Stepwise design of a nanobody against a putative Se/S carrier protein-like domain

The target was a putative Se/S carrier protein-like domain-containing protein from Bacillota.

Target sequence: MKYTVVFHTQSGAIKFDSKMQKMKIPCLLQPVPRKLSSSCGICVRLTYAEDVKALMEPEIERIYRDVSSNEYELMYENE

Starting nanobody, numbered sequentially rather than by an antibody scheme: EVQLLESGGGEVQPGGSLRLSCAASGFTFSEGIMSWYRQAPGKQREWVSTIVIIGYTSYAESVKGRFTISRDNAKNTLYLQMSSLRAEDTAVYYCATNDGKDYGGGDDGEPYWGQGTLVTVKP

Predicted starting complex, target first:
């Protein structure tokens, strides 16, 4: 499934992107899509076959599931 | 006010190289998220590359290995070095930023855009 992960900080996004690359999980760091908001303006798009909750970290603000090219479902949220 | 001005576009042969520049003002450049987008005739604008803090970079798969994004914080200038150019790279290239505070979604978080610079790669 495809997910969009947004972060509290740019540093958090960079760390997550690097971790996904090391784990060989297909991912791409890019600007947050217009429809979504985040504290830092960048996200990591990823493809993951397992339960994405296993990837939660304190630096993650929210994880969305990509329903379509312009539609997102909120899955998980940190405070 | 945020101002972005692209330059360096032109006509080039397949396999050629071109360097785009974007002069930026009106925000703290070193803290900004800077991106390049492009729009081919009749197509939607597409993301090309982003550079974030500490010089961390990301690229669309279609340009990875051929394009290099960089910035010079002393000159408030963003660059895109393009090499191994192909006909499908023909597009108007746009510089874009958000100021680290104005994110998409439920507010008016569209990135600021430049006017664009045309790159034509001959068939």
């Amino acid at each position: 499934m495809k997910y969009t992960v947004v972060f509290h900080t740019q540093s958090g996004a960079i760390k997550f992107d690097s971790k996904m690359q090391k784990m060989k999980i297909p991912c791409l760091l890019q600007p947050v899509p217009r429809k979504l908001s985040s504290s830092c303006g960048i996200c990591v798009r990823l493809t993951y076959a397992e339960d994405v909750k296993a990837l939660m970290e304190p630096e993650i603000e929210r994880i969305y599931r990509d329903v379509s090219s312009n539609e997102y479902e909120l899955m998980y949220e940190n405070e | 006010e945020v101002q972005l001005l692209e330059s360096g576009g032109g006509e080039v042969q397949p396999g050629g190289s071109l360097r785009l520049s974007c002069a930026a003002s009106g925000f703290t450049f070193s803290e900004g998220i800077m991106s390049w987008y492009r729009q081919a005739p009749g197509k939607q604008r597409e993301w090309v590359s982003t550079i974030v803090i500490i010089g961390y970079t990301s690229y669309a798969e279609s340009v990875k290995g051929r394009f290099t994004i960089s910035r010079d914080n002393a000159k408030n200038t963003l660059y895109l070095q393009m090499s191994s150019l192909r006909a499908e790279d023909t597009a108007v290239y746009y510089c874009a930023t958000n100021d680290g505070k104005d994110y998409g979604g439920g507010d008016d978080g569209e990135p600021y855009w430049g006017q664009g610079t045309l790159v034509t790669v001959k068939p």

All structures and changes in binding were predicted by computation, and none was measured in the laboratory.

Step 1 was I53→W in CDR2 of the binder. I53 had rested against target Q10 and I14, with a backbone hydrogen bond to Q10. On this target the swap was a probable impairment, and the starting design remained the baseline, the best design so far. The variant could not be placed reliably; the indole may have been too bulky to lie against the target helix.

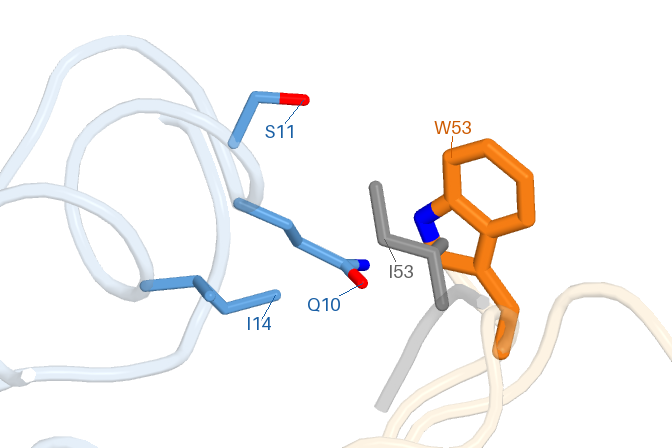
I53→W beside target Q10, S11 and I14, with the old side chain gray, the new one orange and target residues blue. Here and below, any dashes link polar atoms that lie close in one sampled model; a bond that most other predictions lack is treated as absent in the text.

Step 2 was S58→D in CDR2. The serine had contacted target L29 and hydrogen-bonded to its backbone. If tested, this variant should come out far behind the baseline. No dependable binding mode emerged. Aspartate cannot donate a side-chain hydrogen bond as serine does, and its charge was probably costly to bury against the target strand.

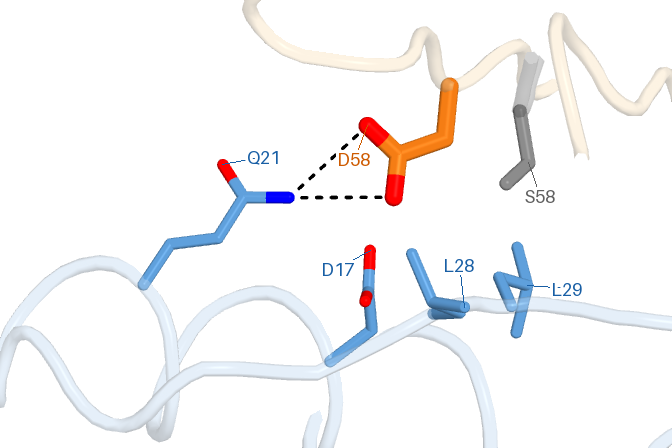
S58→D with target D17, Q21, L28 and L29.

Step 3 was S35→T/Y56→R/G105→R/G106→L. Binder Y56 had lain against target I14, D17 and L29 and hydrogen-bonded to D17 and S18. Binder G105 had made backbone hydrogen bonds with target R34 and L36, while S35 and G106 had grazed target P31 and K35, respectively. Scored against the target, the variant showed a large predicted loss in affinity. Its placement was uncertain. Losing the tyrosine's ring and hydroxyl was a plausible cause, although no swap was isolated.

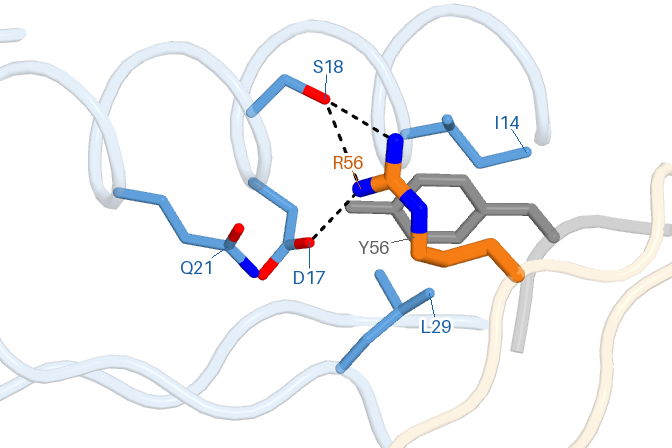
Y56→R among target I14, D17, S18, Q21 and L29.

Step 4 was I54→L, at a CDR2 residue that had leaned on target I14. The swap was a probable improvement and entered the baseline. The leucine itself held no persistent contact, but neighboring binder I53 now reached target S11. Moving the side-chain branch away from the backbone may have let the loop settle better on the helix.

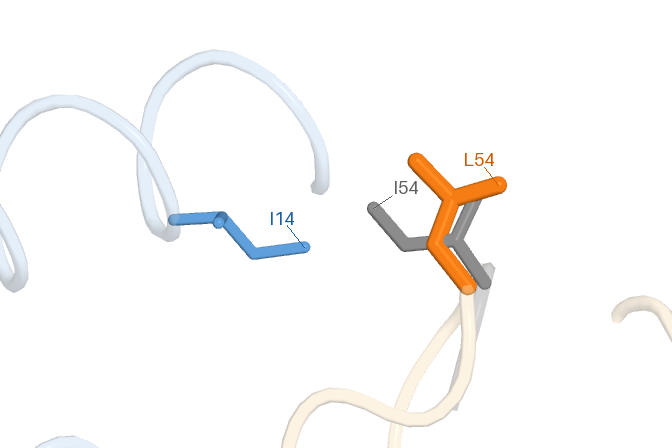
I54→L near target I14.

Step 5 was V52→T in CDR2, where the valine had nestled against target I14 and I42. In a test, this variant would be expected to trail the baseline by a wide margin. No credible complex was obtained. Because threonine is nearly the shape of valine, the likely fault was a hydroxyl placed in a hydrophobic patch.

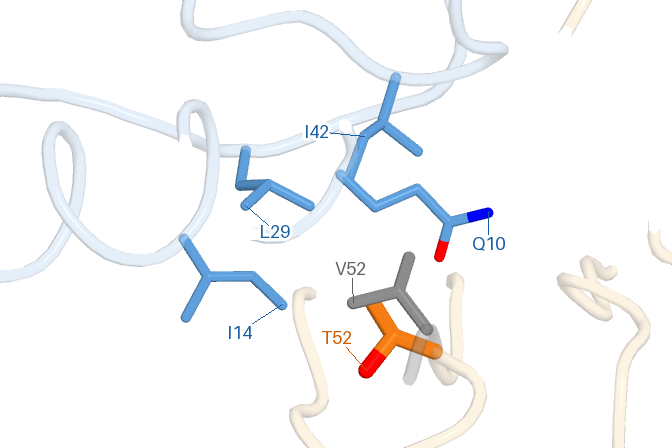
V52→T with target Q10, I14, L29 and I42.

Step 6 was Y103→M in CDR3. The tyrosine had covered target loop residues S39, C40 and G41. The variant's computed affinity was essentially unchanged, and the swap was not kept. Methionine only brushed target P33, R34, L36 and G41, which suggested that the ring's closer packing had contributed little.

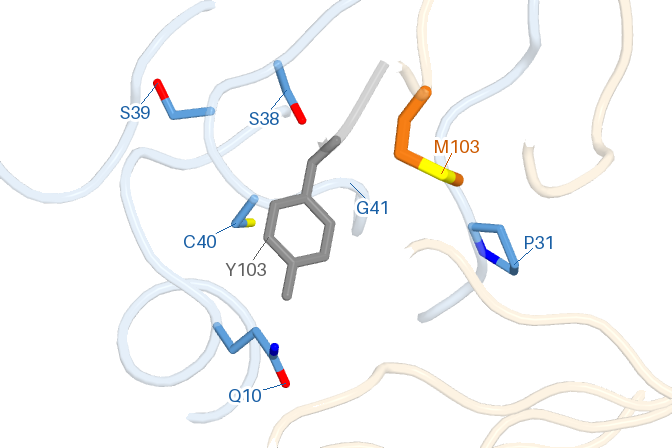
Y103→M with target Q10, P31 and S38 through G41.

Step 7 was I33→V/G105→M/G106→L/D107→L. In CDR1, I33 had contacted target Q10, G41 and I42. In the current baseline, binder G105 only skimmed target S37, as G106 and D107 did target R34. The set was a probable wash and was not adopted. V33 retained target Q10 and I42, and the new CDR3 side chains found no lasting partner, so their added hydrophobic surface apparently went unused.

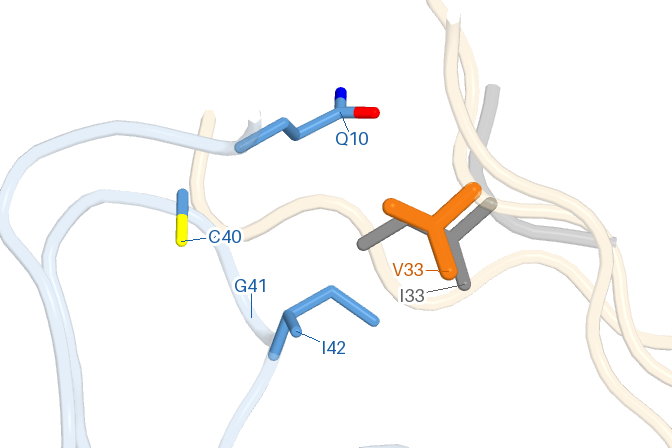
I33→V beside target Q10, C40, G41 and I42.

Step 8 was V52→S/I53→L/Y59→W/N98→R. Binder V52 had touched target I14 and I42, and I53 had spanned target Q10, S11 and I14, with its backbone hydrogen bond to Q10. Binder Y59 and N98 had marginal contact with target L28 and G41, respectively. If tested, the variant should fall far short of the baseline. It had no well-defined position on the target. A polar residue at 52 was a likely contributor, given step 5, though the other swaps could have shared the blame.

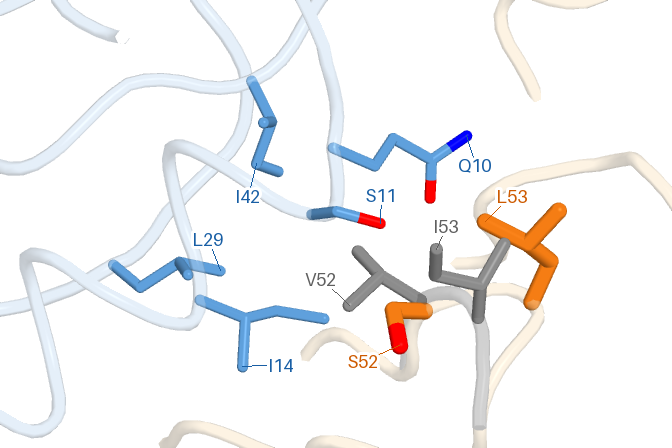
V52→S/I53→L laid onto the earlier design's pose, with target Q10, S11, I14, L29 and I42.

Step 9 was F29→V, at a CDR1 residue with no consistent target contact. Scored against the target, the variant gave a predicted loss in affinity. The valine also stayed off the target, but binder E31 lost a backbone hydrogen bond to target Q10, and binder V52 and I53 lost their packing against target I14 and S11, respectively. The phenylalanine probably supported the binding loops from within.

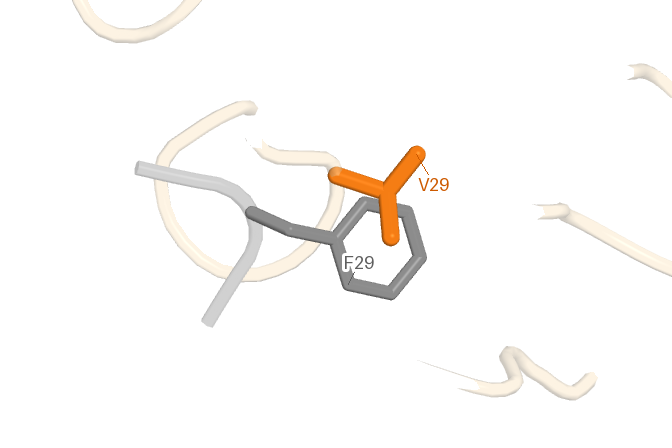
F29→V, with no target residue near enough to draw.

Step 10 was V52→I, replacing the valine that sat against target I14 and I42. This was a probable improvement and was carried forward. I52 kept both partners and extended to target Q10 and L29, although binder I33 gave up its contact with Q10. The extra carbon seemed to fill spare room while keeping the patch nonpolar.

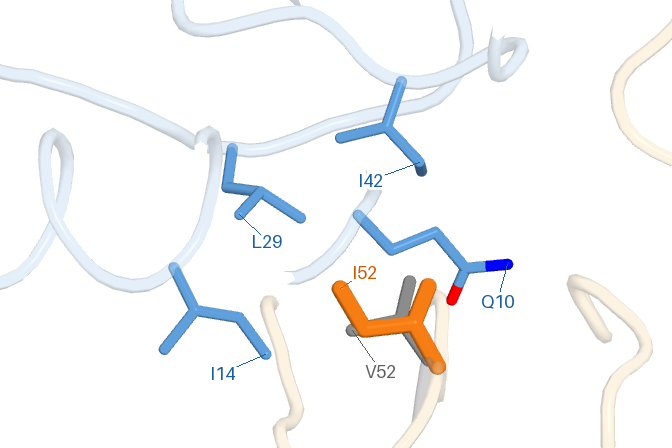
V52→I with target Q10, I14, L29 and I42.

Step 11 was T50→Y/I52→Y/Y103→H/G109→A. Binder T50 had rested on target P31, and I52 on target Q10, I14, L29 and I42. In CDR3, Y103 had contacted target G41 and G109 had grazed target R34. A test should put this variant far behind the baseline. The model could not settle on a complex. Tyrosines at 50 and 52 may have overfilled the center of the interface, but their effects were not separated from the rest.

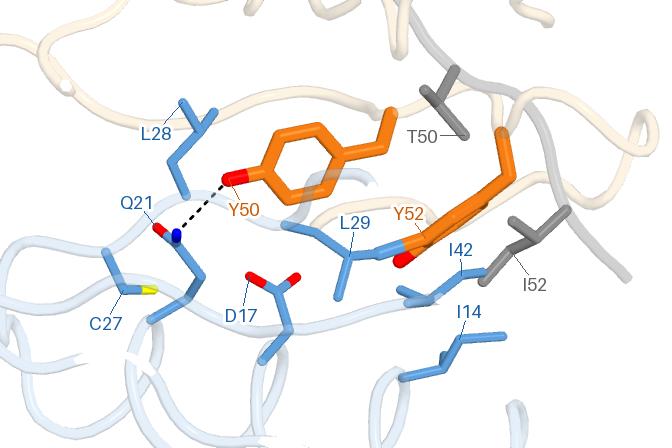
T50→Y/I52→Y with target residues including I14, D17, L28, L29 and I42.

Step 12 was D107→E in CDR3, where the aspartate had only just reached target R34. No appreciable change in affinity was predicted, and the baseline stood. The glutamate kept the negative charge but made no regular contact, consistent with a peripheral position.

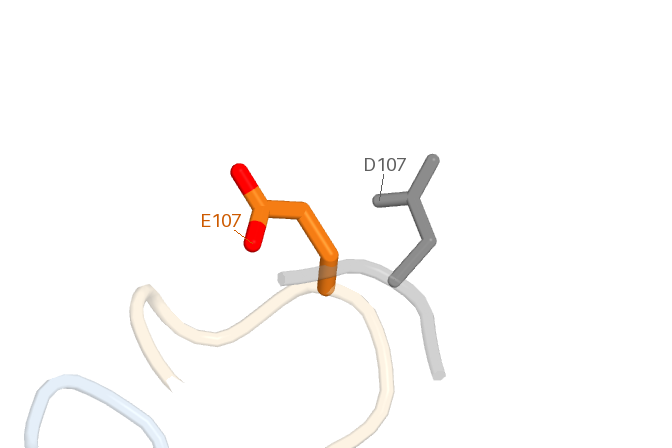
D107→E, with no target residue within drawing distance.

Step 13 was I52→V/L54→T/E110→V/P111→A. Binder I52 had contacted target Q10, I14, L29 and I42, whereas L54 had no stable partner. Binder E110 had lain against target R34 and formed a salt bridge with it, and P111 had brushed the same arginine. The set was a probable impairment, and a large one. V52 reached only target I14 and I42, T54 grazed I14, and V110 held no contact. Binder T50 also came away from target P31, and I53 from target S11 and I14. Undoing step 10 and replacing L54 likely loosened CDR2; the cost of the salt bridge could not be separated out.

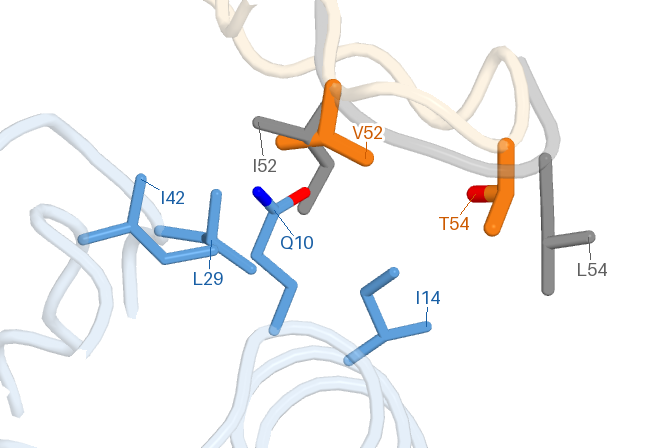
I52→V/L54→T with target Q10, I14, L29 and I42.

Step 14 was S58→V, removing the serine that touched target L29 and hydrogen-bonded to its backbone. If tested, the variant should finish far below the baseline. No trustworthy binding geometry was found. Since both a charged and a nonpolar replacement had fared badly, the position appeared to need serine's small size, its hydroxyl, or both.

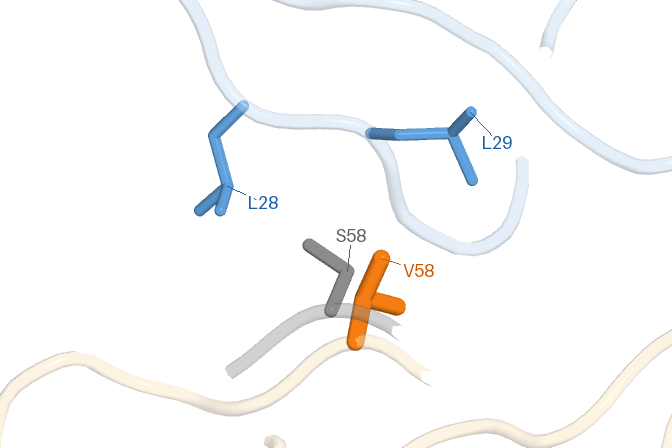
S58→V beside target L28 and L29.

Step 15 was Y59→M in CDR2, where the tyrosine had made glancing contact with target L28. The variant's modelled affinity stayed about the same, and tyrosine was retained. Methionine touched L28 just as lightly, suggesting that this side chain mattered much less than its neighbor at 58.

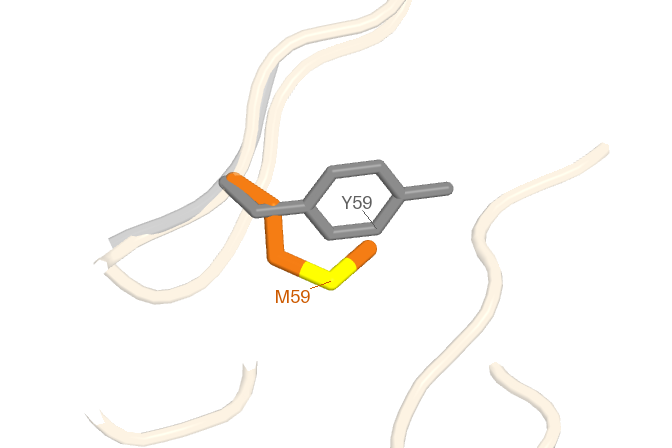
Y59→M, with no target residue close enough to show.

Step 16 was T50→Y/S58→H/Y103→K/G105→E. Binder T50 had contacted target P31, and S58 had held target L29 through packing and a hydrogen bond. In CDR3, Y103 had rested on target G41 and G105 had skimmed target R34 through S37. On this target the set was a probable severe impairment. The variant's placement was unresolved. Replacing S58 could have sufficed, judging from steps 2 and 14, and bulk at 50 may have added crowding against the strand.

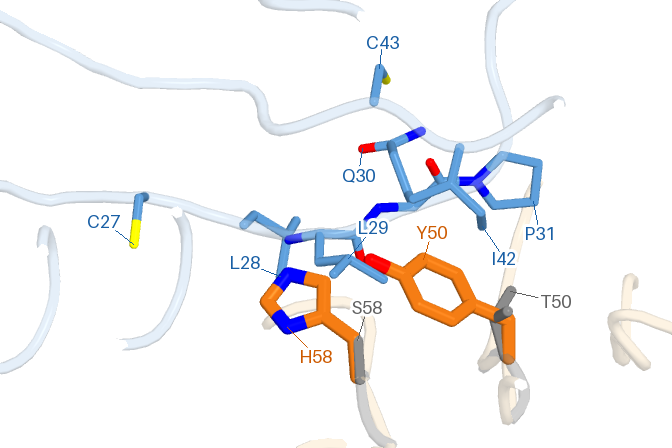
T50→Y/S58→H laid onto the earlier design's pose, with target C27 through P31, I42 and C43.

Step 17 was G55→N/D107→E/D108→I/E110→V. Binder G55 and D108 had lacked persistent contacts, D107 had grazed target R34, and E110 had packed against that arginine in a salt bridge. If tested, this variant should come out ahead of the baseline, and all four swaps were carried forward. I108 now lay against target S37, E107 and V110 lightly touched target R34, and N55 had no regular partner. The new isoleucine contact may have helped, but no swap could be credited individually; D107→E alone had been neutral in step 12. The salt bridge appeared dispensable in this setting.

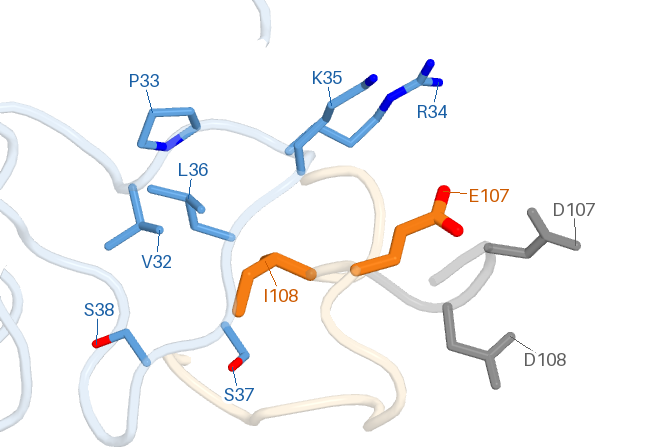
D107→E/D108→I with target V32 through S38, the old binder laid onto the new pose.

Step 18 was K101→N in CDR3, where the lysine had made faint contact with target S38. Scored against the target, the variant showed about the same predicted affinity and was not kept. The asparagine had no lasting contact, so neither length nor positive charge seemed important here.

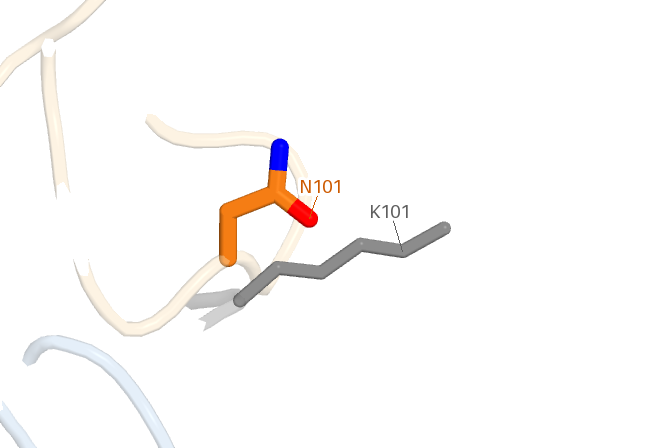
K101→N, with no target residue near enough to appear.

The best design was that of step 17, which carried V52→I/I54→L/G55→N/D107→E/D108→I/E110→V relative to the start. It was predicted to bind far better than the starting nanobody, and its interface was modelled with confidence.

Final sequence: EVQLLESGGGEVQPGGSLRLSCAASGFTFSEGIMSWYRQAPGKQREWVSTIIILNYTSYAESVKGRFTISRDNAKNTLYLQMSSLRAEDTAVYYCATNDGKDYGGGEIGVPYWGQGTLVTVKP

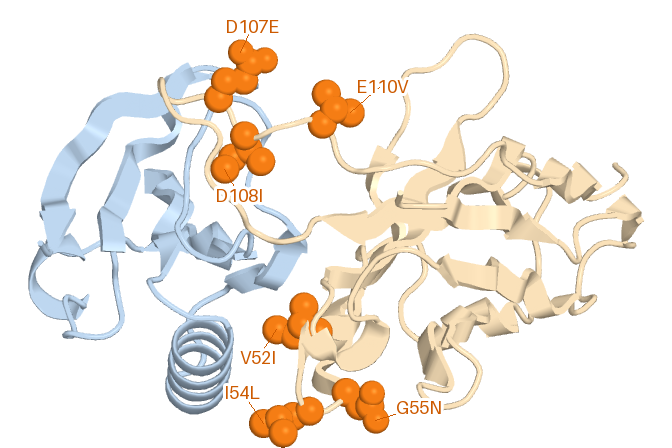
The final complex, with the target pale blue, the binder pale orange and side chains that differ from the start as orange spheres.

Overall, the predictions favored a binder whose CDR2 fitted closely over target I14, L29 and I42. Binder position 52 did best with a branched nonpolar side chain, isoleucine ahead of valine. The favored design also kept I53 against target Q10, S11 and I14, Y56 hydrogen-bonded to target D17 and S18, and a small serine at 58 bonded to the backbone of target L29. Around these, binder W47 covered target L28, Q30 and P31, T50 met target P31, I33 met target G41 and I42, and E31 made a backbone hydrogen bond to target Q10. Leucine at binder position 54 and phenylalanine at 29 were preferred despite lacking steady contacts, probably because they shaped the loops.

CDR3 was more permissive: its D102 and I108 ended against target S37, and the predictions required neither the ring of binder Y103 nor a salt bridge to target R34. They disfavored a polar residue at binder position 52, tryptophan at 53, valine at 29 and every replacement tried at 58. Tyrosine at 50 or 52 and arginine at 56 also warranted caution, although these were seen only alongside other swaps.